# Nanobody contacts on a helical face of a bacterial spore coat protein

The nanobody covered a helical surface of a bacterial spore coat protein, where threonines and lysines lay among exposed nonpolar side chains. All structures and outcomes reported here were computed with a structural model, and they remain plausible predictions untested by experiment.

Target sequence: MLNTPSGLGAHEMLDMHELLMFKNTCVTKSKTMQMLVTDQELKNILNTDVTNSVTAIQELQSLLSNAVK

Starting nanobody, numbered sequentially along its chain: QVQLQESGGGLVQAGGSLRLSCAASGYTSGIVVEGWYRQAPGKEREFVAAIDYFGGTYYADSVKGRFTISRDNAKNTVYLQMNSLKPEDTAVYYCAADGLLSVGDPYWGQGTQVTVSS

A model of the two together, with the target as the first chain:
């Protein structure tokens, strides 16, 4: 049984971990594109995407960290 | 906080080869993309090559087929193998790295001079 002390079930922990992996991948791709692109409007879009995504990743990491306490 | 130190620059004749190294230290476990830029006198800094966390490699059109980027994770070091060098490759080469959770500018090294004589 893989239930955590916080009450999250094993399937919920796995789903949240998968979501975090997807967001990490997307941020990695956005940062890679930031190195390549020269168009200023695209740079601005990528900067906004990265900023929002980093916040979301940090919130998910905090939720997962608290779930194992 | 990540520190980047470039090495391997120098003077080489056209047609020759150099291998640049970029050693990363500090909090390197969060780095998800690393690469090289160059800046020639009187020109804007331009992208040269990058390697991402998944091993994908990316090159500027002007260097495709001549330059190869690679990474040694055990040494936290990224390499740029530069073959078939031309005088127009003369520039200061800068290493850059960006972390997964970093917002804002990437980390930069101090640069290493590459000079290709005809």
């Amino acid at each position: 049984m893989l239930n955590t002390p916080s009450g999250l079930g094993a399937h919920e922990m796995l789903d949240m971990h998968e979501l975090l992996m997807f967001k990490n991948t997307c941020v990695t791709k956005s940062k890679t594109m930031q190195m390549l692109v020269t168009d200023q409007e695209l740079k601005n879009i990528l900067n906004t995407d990265v900023t929002n995504s980093v916040t979301a990743i940090q919130e998910l990491q905090s939720l997962l960290s608290n779930a194992v306490k | 906080q990540v520190q980047l130190q470039e090495s391997g620059g120098g003077l080489v004749q056209a047609g020759g080869s150099l291998r640049l190294s970029c050693a990363a230290s500090g909090y390197t476990s969060g780095i998800v993309v690393e690469g090289w830029y160059r800046q020639a006198p009187g020109k804007e800094r331009e992208f040269v090559a990058a390697i991402d966390y998944f091993g994908g490699t990316y090159y500027a059109d002007s260097v495709k087929g001549r330059f190869t980027i690679s990474r040694d994770n055990a040494k936290n070091t990224v390499y740029l193998q530069m073959n078939s060098l031309k005088p127009e490759d003369t520039a200061v080469y800068y290493c850059a790295a960006d972390g997964l959770l970093s917002v804002g500018d990437p980390y930069w090294g101090q640069g290493t001079q590459v000079t290709v004589s005809s």

The binder's CDR1 and CDR2 loops lay along the target helix that carried T25, T28, K29 and T32, while its framework residues Y37 and F47 covered target M35. CDR3 engaged target K31 and reached a nonpolar patch formed by target V27, V54 and I57. Each round edited the running best, initially this starting nanobody.

1. E34R/A96D changed binder residues that only grazed target M35. The variant was predicted to bind much more weakly, and the model could not place it reliably. Altering charges so near a nonpolar contact may have disturbed the binding face or the nanobody's own packing.

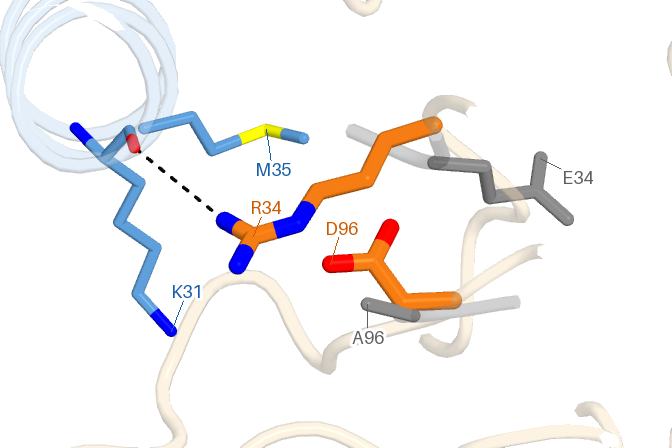
E34R/A96D near target K31 and M35, with old side chains in gray, new ones in orange and target residues in blue. Here and below, any dashes link polar atoms that lie close in one sampled model; only those that persist from model to model count as bonds in the text.

2. F54L/L100G replaced a CDR2 ring that rested on target T25, T28 and K29, and a CDR3 leucine that lay against target N24 and V27. The pair was predicted to diminish binding. No dependable complex emerged, but glycine removed a nonpolar side chain and may also have loosened the loop.

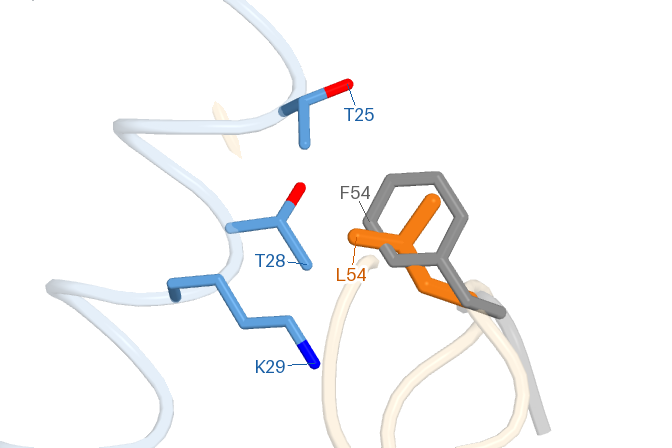
F54L beside target T25, T28 and K29.

3. D52N/Y53R altered CDR2, where the aspartate formed a salt bridge with target K29 and the tyrosine brushed target T28. This design was predicted to bind more tightly and became the running best. Binder N52 hydrogen-bonded to target T32, R53 stayed at the margin of the interface, and F54 lost contact with target K29. A neutral amide, able to donate and accept hydrogen bonds, may have suited this threonine-rich stretch, although neither edit was tested alone.

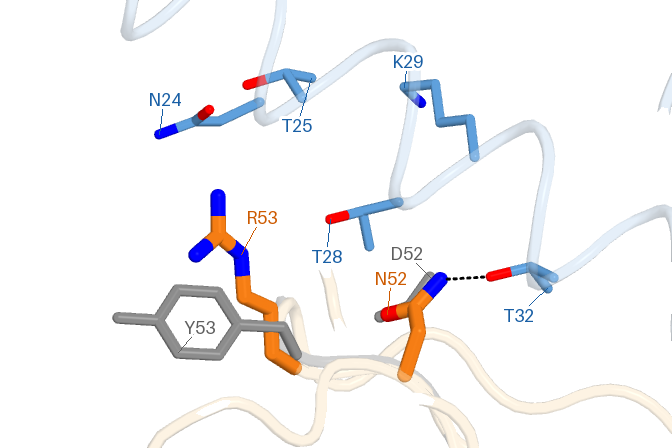
D52N/Y53R with target N24, T25, T28, K29 and T32.

4. V33L/G99D enlarged a CDR1 valine seated against target K31, T32 and M35, and a CDR3 glycine whose backbone hydrogen-bonded to that lysine. Predicted binding fell sharply. Both positions kept their contacts, but binder Y37 lost its hydrogen bond to the backbone of target M35, suggesting that added bulk had shifted the helix against the framework.

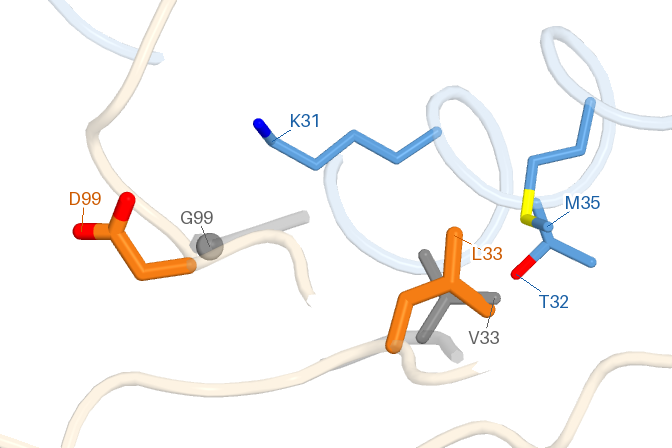
V33L/G99D against target K31, T32 and M35.

5. Y58T/G99Q exchanged the CDR2 tyrosine covering target T32 and L36, along with the glycine bonded to target K31. The variant was predicted to bind more weakly. The glutamine kept the backbone bond and binder L100 gained one to the same lysine, but the threonine reached only target L36. Loss of the broad ring, or of glycine's flexibility, may have outweighed that gain.

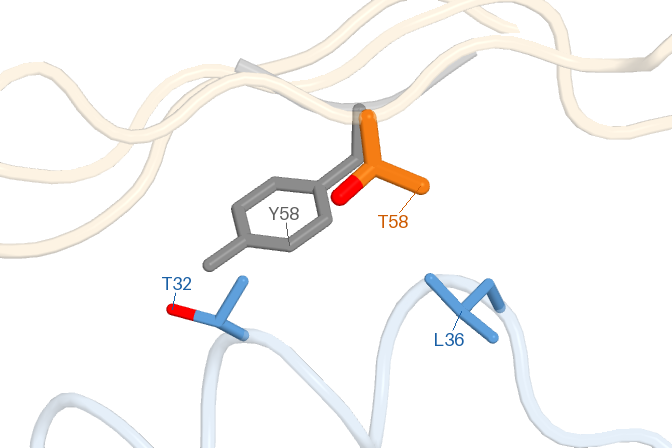
Y58T beside target T32 and L36.

6. A50P/L101F changed a CDR2 alanine touching target M35 and a CDR3 leucine touching target V54 and I57. The edits were predicted to diminish binding greatly. The phenylalanine extended its contacts to target Q58 and Q61, and the proline still met target M35, but binder F47 no longer did. Proline may have distorted the strand beside the methionine, a cost that wider contact elsewhere would not necessarily repay.

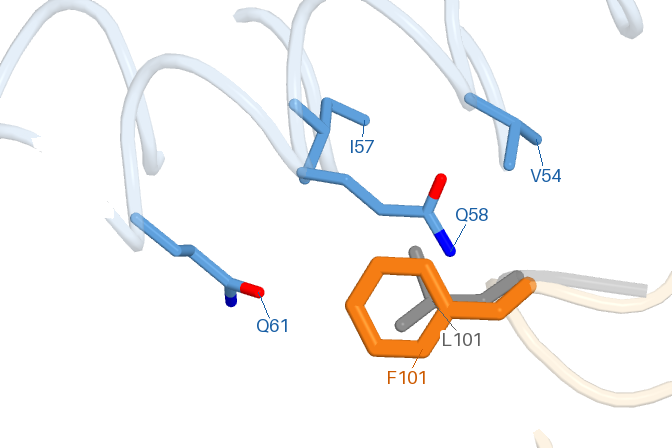
L101F among target V54, I57, Q58 and Q61.

7. V33I/Y58M replaced the valine on target K31, T32 and M35 and the tyrosine on target T32 and L36. Much weaker binding was predicted. With no reliable binding geometry, contacts could not explain the result, though a snug site at binder position 33 would fit both this round and round 4.

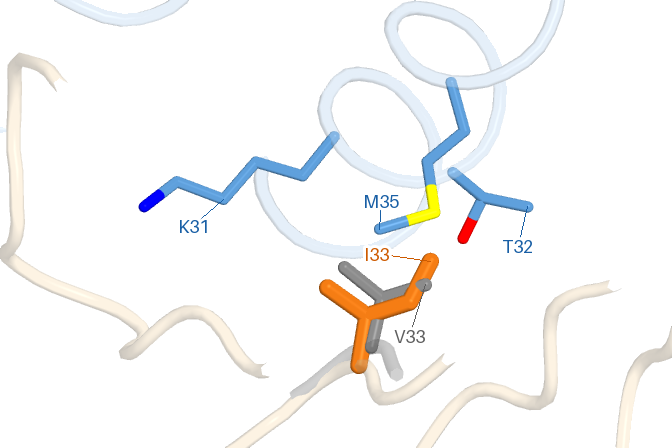
V33I with target K31, T32 and M35.

8. F54R/S102Y altered the ring lying on target T25 and T28 and a CDR3 serine whose backbone bonded to target K31. The design was predicted to bind more weakly. Those contacts nevertheless survived, the arginine added a hydrogen bond to target T25, and binder N52 settled against target T28. The contacts therefore offered no clear explanation.

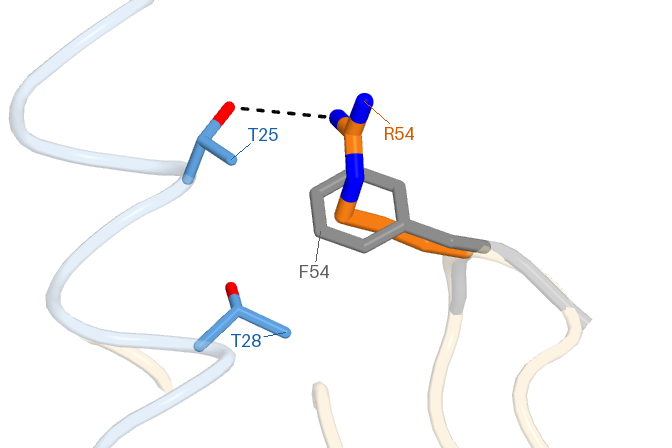
F54R beside target T25 and T28.

9. N52A/F54V shortened the asparagine bonded to target T32 and the phenylalanine resting on target T25 and T28. This was predicted to diminish binding. The hydrogen bond disappeared and both new side chains only skimmed the helix, probably because they were too short to span the gap.

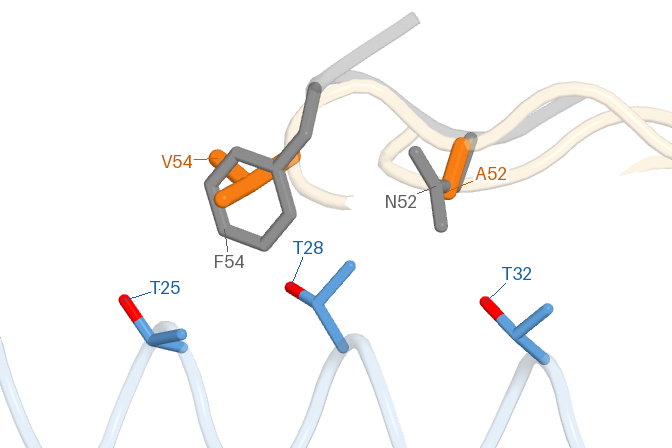
N52A/F54V facing target T25, T28 and T32.

10. A50M/Y58N changed the alanine next to target M35 and the tyrosine over target T32 and L36. Weaker binding was predicted. The new methionine touched target T32 and M35, while the asparagine retained only target L36. As in round 6, binder F47 parted from target M35, which suggested crowding by the larger residue at binder position 50.

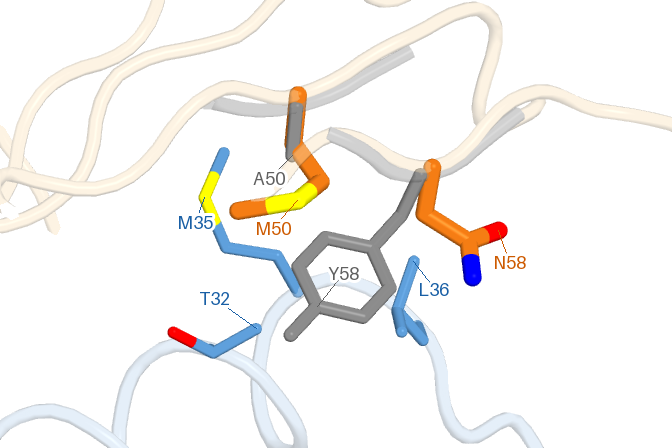
A50M/Y58N with target T32, M35 and L36.

11. N52D/V103D put acids in place of the asparagine bonded to target T32 and the CDR3 valine touching target V54. The variant was predicted to bind far more weakly. Binder D52 recovered the salt bridge to target K29, but D103 found no lasting partner and binder L101 lost target V54. A carboxylate was probably ill suited to that nonpolar patch, where it would have to shed water with little in return.

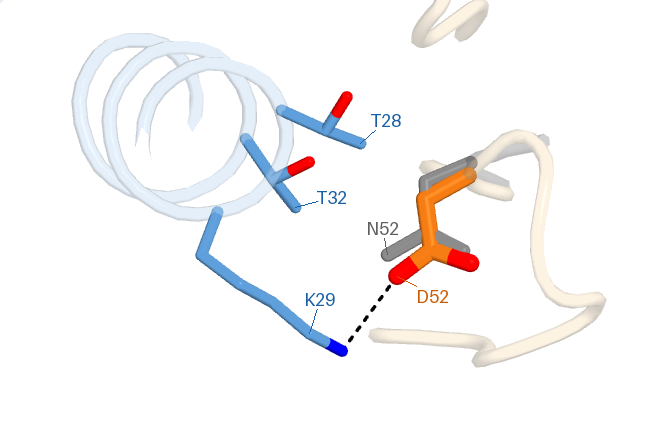
N52D near target T28, K29 and T32.

12. N52D/V103T revisited the same binder residues, the partners of target T32 and V54 respectively. The pair was predicted to diminish binding. The aspartate scarcely reached target T32, whereas the threonine stayed against target V54. Its neutral, valine-like shape may explain why the loss was smaller than in round 11.

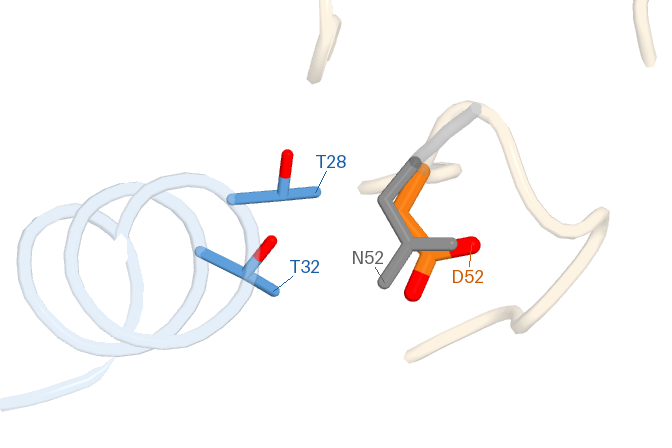
N52D beside target T28 and T32.

13. N52D/L101Y again replaced the amide bonded to target T32, together with the leucine on target V54 and I57. Predicted binding dropped steeply. The aspartate made only glancing contacts, and the tyrosine left the nonpolar patch to hydrogen-bond with target Q61. That exchange probably gave up useful burial, despite an added bond from binder S102 to target K31.

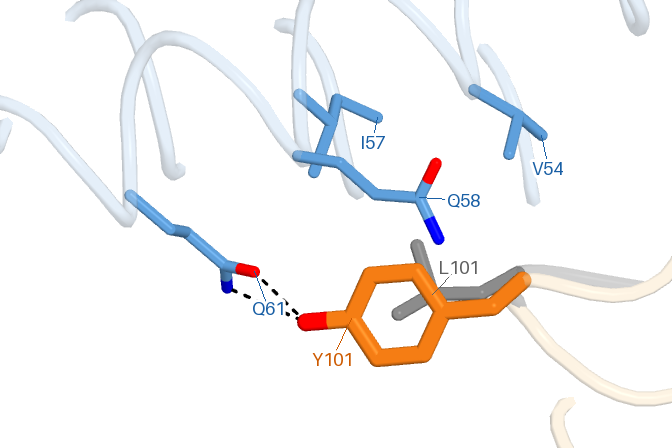
L101Y with target V54, I57, Q58 and Q61.

14. G35Q/A50L enlarged a CDR1 glycine that grazed target M35 and the alanine that rested on it. The design was predicted to bind much more weakly. Both new side chains met the methionine, and the leucine also reached target T32. However, binder V33 lost both of these partners and Y37 lost its hydrogen bond to the target backbone. The extra volume appeared to displace existing contacts.

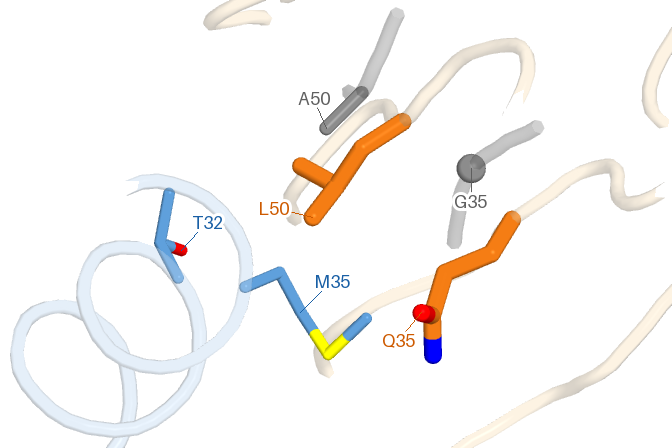
G35Q/A50L against target T32 and M35.

15. L100E/S102P replaced the leucine on target N24 and V27 and the serine whose backbone bonded to target K31. The edits were predicted to diminish binding severely. The glutamate touched the target only lightly, the proline lost the bond, and binder L101 slipped off target I57. Charge beside a nonpolar patch and a constrained backbone could each have unseated CDR3, outweighing contacts gained by CDR1 and CDR2.

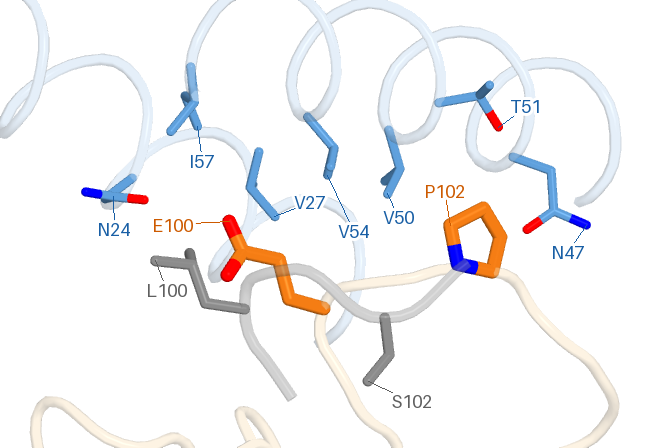
L100E/S102P near target N24, V27, V50, V54 and I57.

16. R53K/Y58H exchanged the arginine skirting target N24, T25 and T28 and the tyrosine on target T32 and L36. Predicted binding was essentially unchanged, and the running best was retained. The histidine kept only target L36, while the lysine lay against target T28 and binder N52 against target T32. These gains, or the retention of an aromatic ring, may have compensated for the smaller side chain.

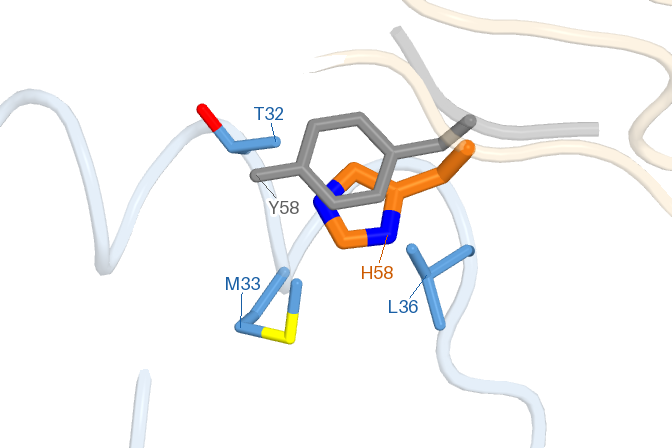
Y58H beside target T32, M33 and L36.

17. Y58R/S102Y changed that same tyrosine over target T32 and L36, and the serine bonded to target K31. The variant was predicted to bind more weakly. The backbone bond persisted and binder N52 gained contact with target T28, but the arginine held only target L36. A flexible, charged chain may have substituted poorly for a ring, although S102Y also accompanied the loss in round 8.

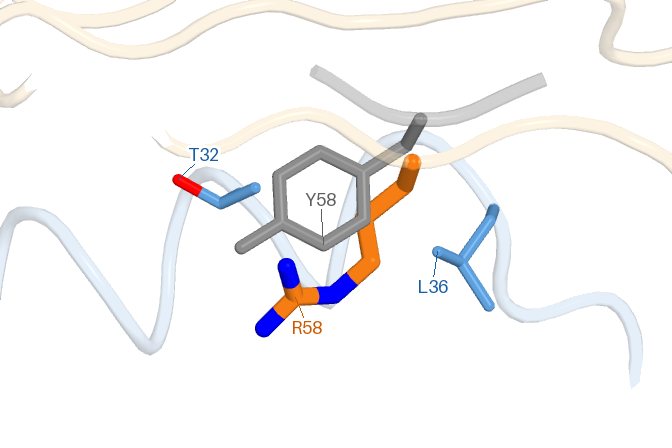
Y58R with target T32 and L36.

18. F54L/P106F replaced the ring on target T25 and T28 and a CDR3 proline that had no persistent target contact. The pair was predicted to boost binding and was carried into the running best. The leucine covered target T25, T28 and K29, and the new phenylalanine reached target Q34 and M35. Burying more surface around the methionine without displacing its partners plausibly helped, though the edits were not separated. The result also suggested that L100G had been the liability in round 2.

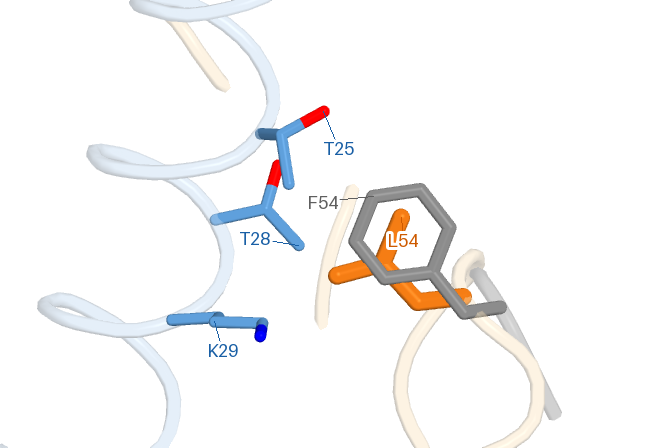
F54L against target T25, T28 and K29.

19. N52D/L101Y was applied to the new running best, in which the asparagine touched target T28 and bonded to T32, and the leucine covered target V54, I57 and Q58. Weaker binding was predicted, so the edits were dropped. The aspartate paired with target K29, as did binder Y58 through a hydrogen bond, but the bond to target T32 was gone. The tyrosine at binder position 101 kept target I57 and bonded to Q61 while losing V54 and Q58. The new polar contacts apparently did not repay these losses.

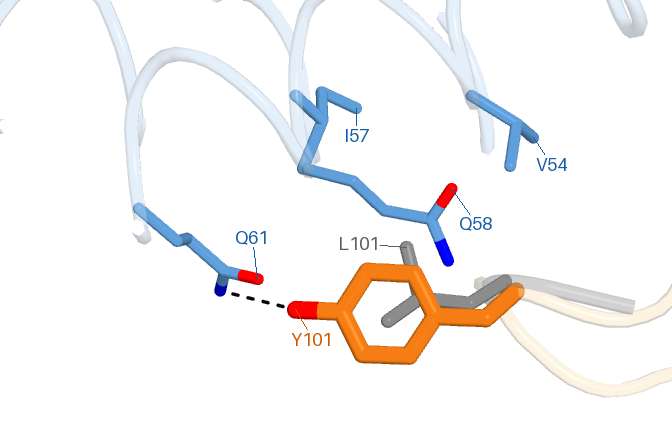
L101Y among target V54, I57, Q58 and Q61.

The best design overall came from round 18 and carried D52N/Y53R/F54L/P106F. It was predicted to bind far more tightly than the starting nanobody, with moderate confidence in the modelled interface.

Final sequence: QVQLQESGGGLVQAGGSLRLSCAASGYTSGIVVEGWYRQAPGKEREFVAAINRLGGTYYADSVKGRFTISRDNAKNTVYLQMNSLKPEDTAVYYCAADGLLSVGDFYWGQGTQVTVSS

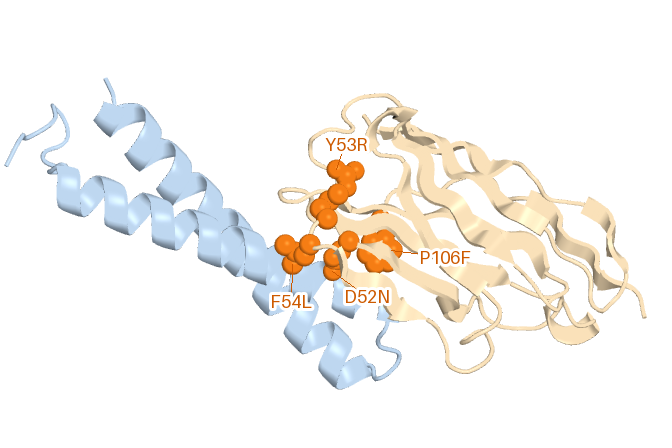
The final complex, with the target in pale blue, the binder in pale orange and side chains that differ from the start as orange spheres.

Because edits came in pairs, the preferences of single positions remained inferences. Around target M35, the predictions favored a nonpolar enclosure built from binder V33, Y37, F47 and F106, with binder G35 and A50 left small. Along the target's threonines, they favored a neutral amide at binder position 52 and a leucine at 54. An aromatic residue at binder position 58 suited target L36.

In CDR3, the favored designs held target K31 through a salt bridge from binder D98 and the backbones of G99 and S102, and covered target V27, V54 and I57 with the aliphatic binder residues L100, L101 and V103. The predictions argued against acids on that patch, aromatic rings at binder position 101, proline at 102, replacement of G99, and extra bulk at 33, 35 or 50. Overall, they favored extending the interface while leaving the existing packing on target M35 and V54 intact.